# Side-chain replacements in an antibody Fv directed at ribonuclease H

Target, ribonuclease H: MSALVAYVDGGSHGNPGPSGIGVVLEDSSGGKTRIARWIGYQDNNVAEYVALMVALQYALQSNAKSLRVFSDSLVVVRQMGGDYACRSARLYSLHWTCRKLARGLDFSITHVPRSQNREANRLANRAARNRQPGNAPEPSLT

Starting Fv, numbered sequentially along each chain: VH: QVQLVQSGAEVKKPGASVKVSCKASGYTFKYYYIHWVRQAPGQGLEWMGYILAVNDKTKYNEKFKGKATMTSDTSASTAYMELSSLRSDDTAVYYCARISNTTYGLEYWGQGTTVTVSS VL: DIVMTQSPSTLSASVGDRVTITCKASQSIYFDLAWYQQKPGKAPKLLISDASDLESGVPSRFSGSGSGTEFTLTISSLQPDDFATYFCQQTYDVPRTFGQGTKLEIK

None of these antibodies was made or assayed; their structures and binding effects are all predictions.

1. VH Y31F/N55E was predicted to improve binding over the starting Fv. VH N55, in CDR-H2, had made no steady contact, whereas glutamate formed a salt bridge with target R78, lay against target T110 and H111, and hydrogen-bonded to the latter's backbone. VH F31, in CDR-H1, simply preserved the tyrosine's contacts with target R68 and S108, so the glutamate's reach and charge were the likelier cause. This variant became the reference, the design on which further replacements were made and judged.

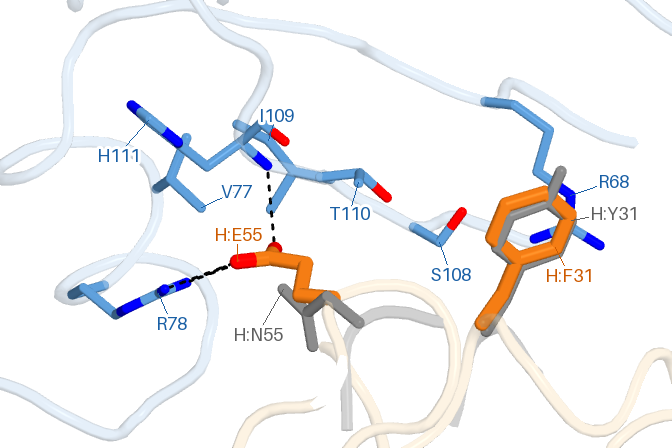
VH Y31F/N55E near target R68, R78, S108, T110 and H111, with old side chains gray, new ones orange and target residues blue. Dashes in these pictures mark polar contacts in a single prediction; some don't hold up in repeat predictions, and the text doesn't count them.

2. VH Y33R/K57L/Y104L gave another predicted gain and became the new reference. VH K57 had paired with target D83 while lying near the like-charged target R78. Leucine gave up that role, and VH R33 assumed it from CDR-H1, still touching target G81. In CDR-H3, VH L104 stayed against target G81, G82 and R99 but lacked the tyrosine's hydrogen bonds to the backbone of target Q79 and M80. The relocated positive charge may have been better placed, although the replacements were not assessed separately.

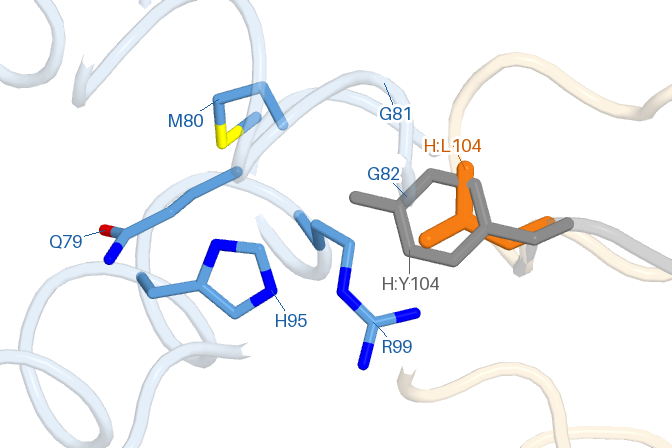
VH Y104L with target Q79, M80, G81, G82, H95 and R99.

3. VL Y30N/F31S/D53E left predicted binding about the same, and the reference was kept. In CDR-L1, asparagine still met target Y92, while serine gave up the phenylalanine's contact with target W96. In CDR-L2, VL E53 paired with target K100 but no longer with target R103. Neither aromatic ring appeared essential.

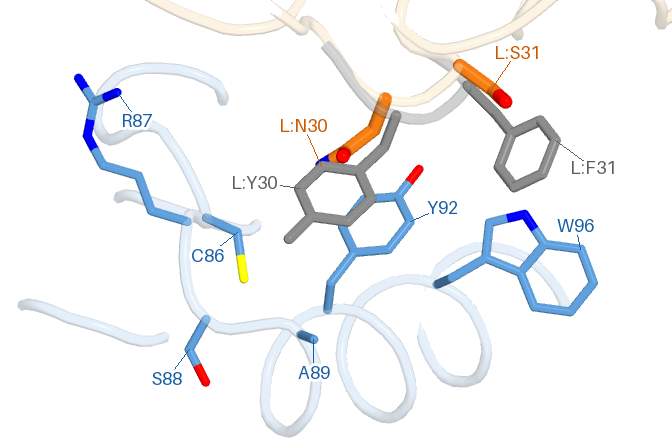
VL Y30N/F31S with target R87, Y92 and W96.

4. VH T102D/L104I with VL D53S was predicted to impair binding and was discarded. VH D102 exchanged a backbone hydrogen bond with target R99 for a bond to the backbone of target R103, and the β-branched VH I104 touched only target G82. Nearby, VH N101 lost its hold on target F107. VL S53 offered a hydrogen bond to target K100 in place of salt bridges. Either a shifted CDR-H3 or the missing charge could have been responsible.

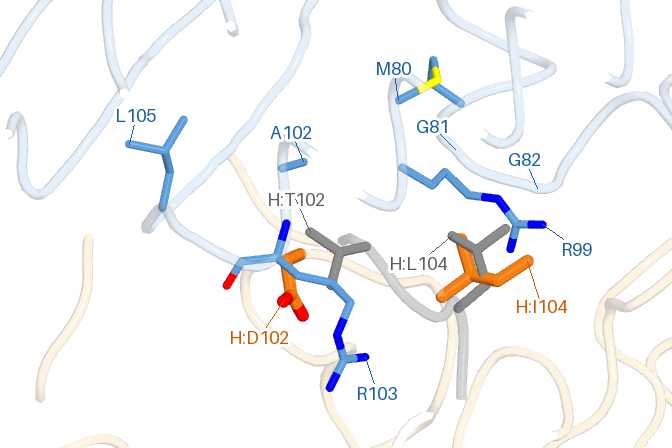
VH T102D/L104I with target G82, R99, A102 and R103.

5. VH Y32A/Y50F with VL S49E produced a predicted loss, so the reference stood. Alanine removed the CDR-H1 hydrogen bond to target D106, and phenylalanine removed the CDR-H2 bond to target D83. Framework residue VL E49 gained a salt bridge with target R103, but the CDR-H3 backbone lost its bonds to target R99. Tyrosine hydroxyls are good donors to carboxylates, and their removal plausibly contributed.

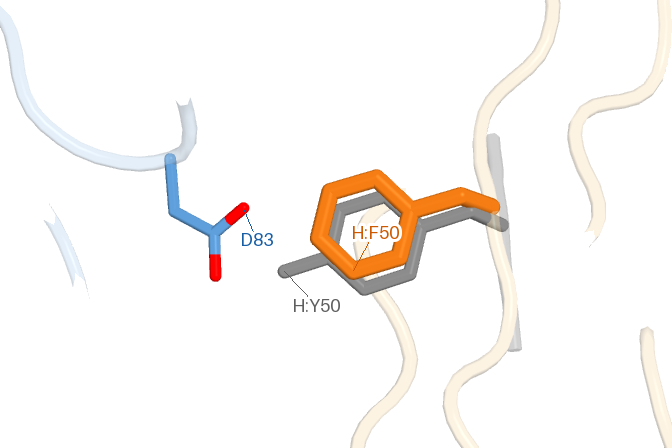
VH Y50F beside target D83.

6. For VH N101W with VL V94N/R96Y, the prediction was a loss, and the variant was dropped. Tryptophan spread across target M80, G81 and F107 to I109, but sacrificed the asparagine's hydrogen bond to the target F107 backbone. In CDR-L3, both new residues bonded to the backbone of target D83, and VL Y96 retained the arginine's bond to target G82. Broader contact apparently did not make up for losing a well-placed amide, the arginine's charge, or both.

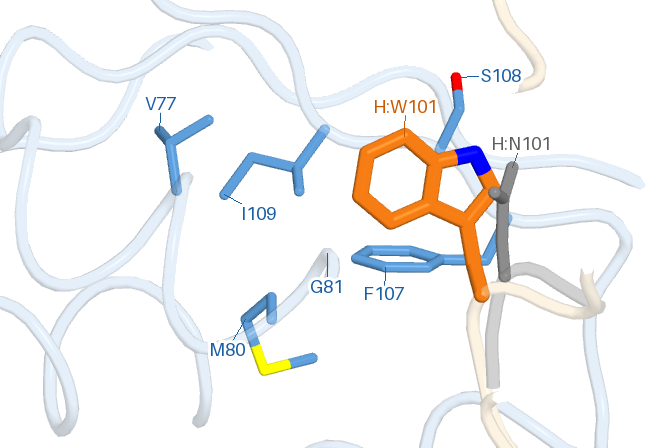
VH N101W with target M80, G81, F107, S108 and I109.

7. VH V54D/T103Q/L104S was predicted to impair binding and was not retained. VH D54 replaced nonpolar contact with target T110 by a hydrogen bond. VH Q103 touched target G81 instead of bonding through its backbone to target R99, and the small VH S104 largely vacated the leucine's site. VH N101 again parted from target F107, suggesting that the leucine helped to seat CDR-H3.

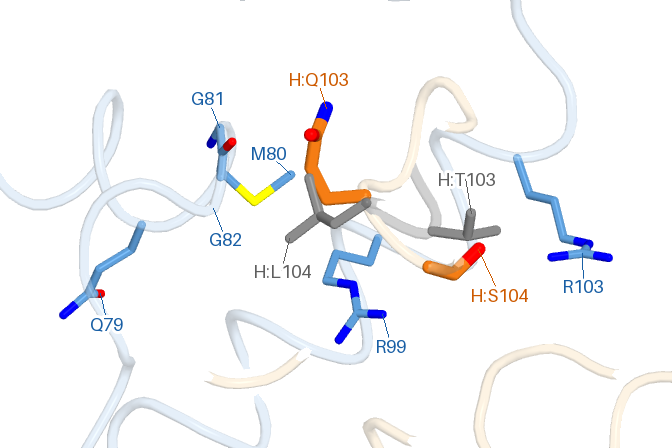
VH T103Q/L104S with target G81, G82, R99 and R103.

8. VH L57E with VL D50V/Y92E brought a predicted loss, leaving the reference in place. The glutamates formed new salt bridges, VH E57 with target R78 and VL E92 with target R87. However, VH E57 also approached the negative target D83, whose pairing with VH R33 was lost as one with VH K59 appeared. VL V50 kept contact with target W96 but could not pair with target R99 or R103. An acid beside adjacent opposite charges may have repelled one as it attracted the other.

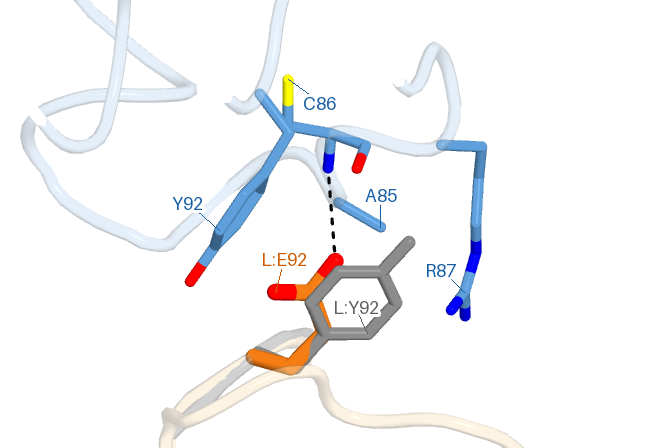
VL Y92E with target A85, C86, R87 and Y92.

9. VH F31D with VL Y30I/D32F was predicted to impair binding and was set aside. VH D31 gained a salt bridge with target R68, and VL I30 still met target Y92. VL F32 rested against target H95, abandoning the aspartate's hydrogen bond to target Y92 and salt bridge with target R99. Since variant 3 had tolerated removal of VL Y30, the lost VL D32 carboxylate or VH F31 ring was the more probable cause.

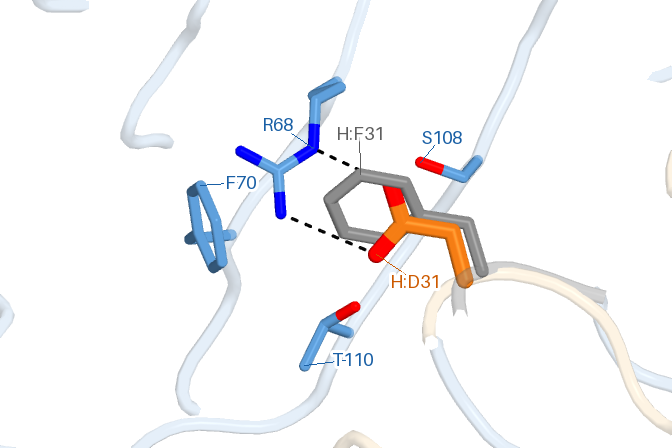
VH F31D with target R68, F70, S108 and T110.

10. VH T103S with VL Y92F/V94L made little difference to predicted binding and was not adopted. Serine preserved the backbone hydrogen bond to target R99, and leucine lay against target D83 as valine had. VL F92 lost a hydrogen bond to the target C86 backbone but extended its contact to target R87. These conservative replacements seemed to fill much the same roles as the originals.

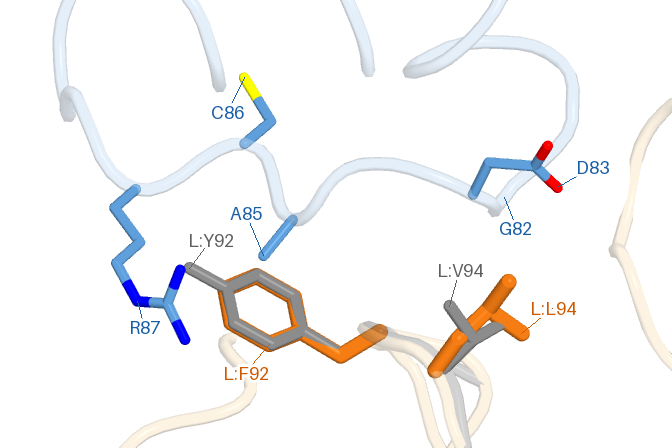
VL Y92F/V94L with target D83, A85, C86 and R87.

11. VH R33L/E55T with VL D53N caused a large predicted loss and was rejected. In the reference, VH R33 had paired with target D83, VH E55 with target R78, and VL D53 with target K100 and R103. The variant could not be placed reliably on the target, so its contacts were unknown. Neutralizing these positions together probably removed too much charge complementarity.

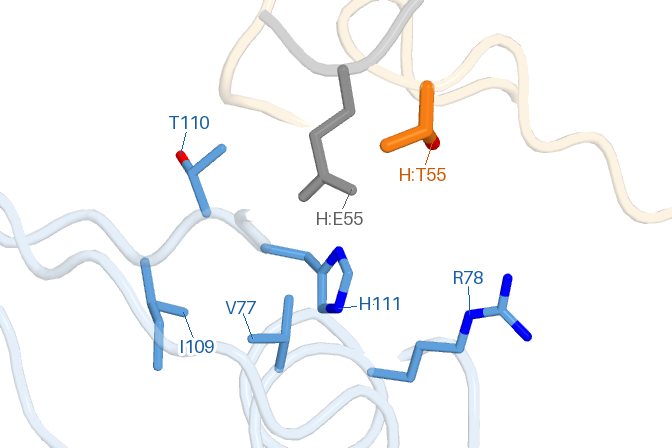
VH E55T with target R78, T110 and H111.

12. With VH F31Y/T103S and VL Y92F, predicted binding was essentially unchanged, and the reference stayed. Tyrosine met target R68 and S108 just as phenylalanine had, which supported VH N55E as the main source of the predicted gain in variant 1. VL F92 again lay along target A85 to R87. This time VH S103 only grazed target R99, so its backbone hydrogen bond seemed dispensable.

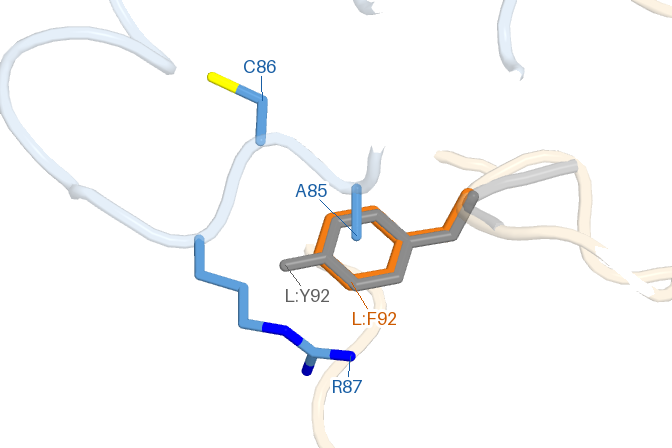
VL Y92F with target A85, C86 and R87.

13. VL Y30K/D32Y/D50G led to a predicted loss and was not carried forward. Lysine kept the tyrosine's contacts and added a bond to the target C86 backbone. VL Y32 touched target Y92 and W96 and bonded to target H95, while VL G50 scarcely reached the target. Target R99 was thus left without its aspartate partners, and, as in variant 9, a ring appeared to be a poor substitute for VL D32.

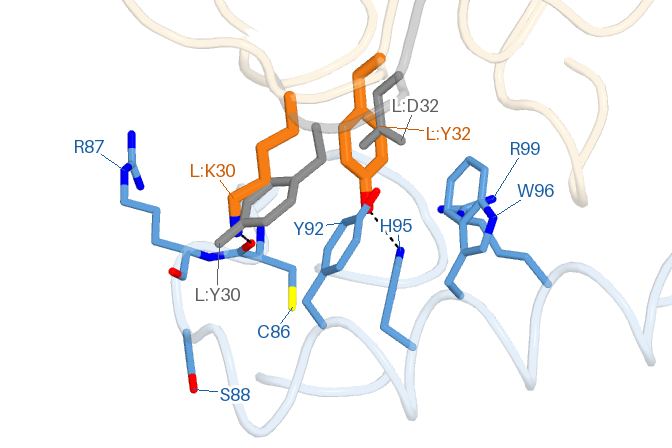
VL Y30K/D32Y with target C86, R87, Y92, H95, W96 and R99.

14. VL D50I/D93S was predicted to be roughly neutral and did not displace the reference. Isoleucine remained against target W96 and serine against target A85, but the aspartates' salt bridges to target R99, R103 and R87 disappeared. Such pairs can contribute little once the cost of shedding water is paid, and VL D32 and D53 still served target R99 and R103. Loss of the VL D50 charge alone was therefore unlikely to explain variants 8 and 13.

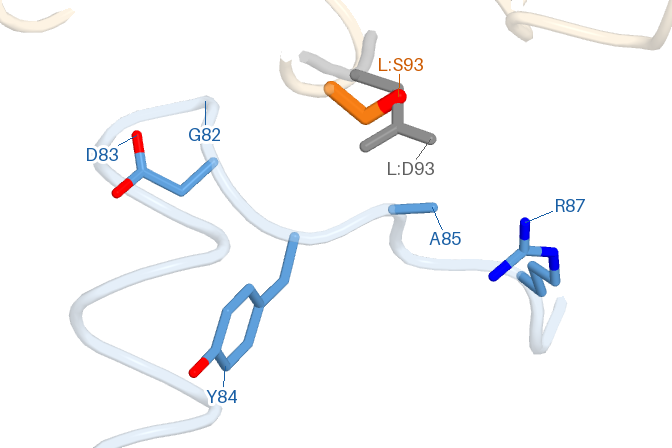
VL D93S with target D83, A85 and R87.

15. VL Y30M/V94L yielded no appreciable predicted change, and the reference was retained. Methionine maintained contact with target Y92 without the tyrosine's hydrogen bond to the target R87 backbone, and leucine again matched valine at target D83. In agreement with variant 3, VL position 30 seemed to need neither a ring nor that bond.

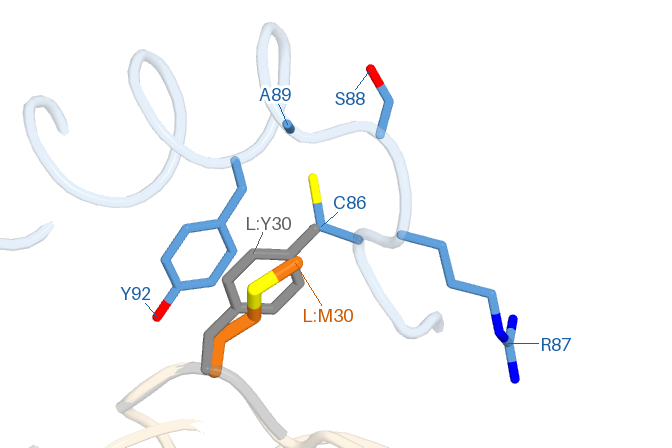
VL Y30M with target R87, S88, A89 and Y92.

The best design overall was variant 2, which carried VH Y31F/Y33R/N55E/K57L/Y104L and an unaltered VL. It showed a large predicted gain over the starting Fv, and its interface was modelled with confidence.

Final Fv: VH: QVQLVQSGAEVKKPGASVKVSCKASGYTFKFYRIHWVRQAPGQGLEWMGYILAVEDLTKYNEKFKGKATMTSDTSASTAYMELSSLRSDDTAVYYCARISNTTLGLEYWGQGTTVTVSS VL: DIVMTQSPSTLSASVGDRVTITCKASQSIYFDLAWYQQKPGKAPKLLISDASDLESGVPSRFSGSGSGTEFTLTISSLQPDDFATYFCQQTYDVPRTFGQGTKLEIK

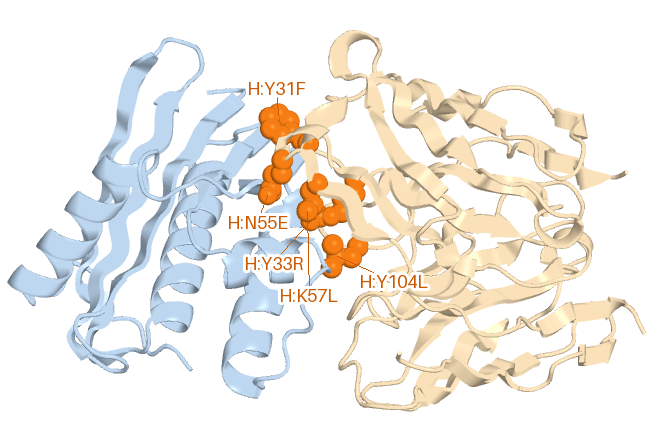
The final complex, with the target pale blue, the Fv pale orange and side chains that differ from the start as orange spheres.

Taken together, the predictions favored a binder that matched the target's charges locally: glutamate at VH 55 for target R78, arginine at VH 33 for target D83, and acids at VL 32 and 53 for the basic helix bearing target R99, K100 and R103. They also favored tyrosines at VH 32 and 50 as donors to target D106 and D83. In CDR-H3, the preferred arrangement had VH N101 bonded to the target F107 backbone, VH T102 against the helix, and VH L104 over target G81 and G82. Because replacements came in groups, each of these assignments remained an inference.

Either phenylalanine or tyrosine served at VH 31, and there was latitude at VH 103 and VL 30, 31, 50 and 92 to 94. The predictions argued against neutralizing the main charged positions together, putting a ring at VL 32, placing an acid at VH 57 beside target D83, or reshaping CDR-H3 at the expense of its bond to target F107, even when new contacts appeared in exchange.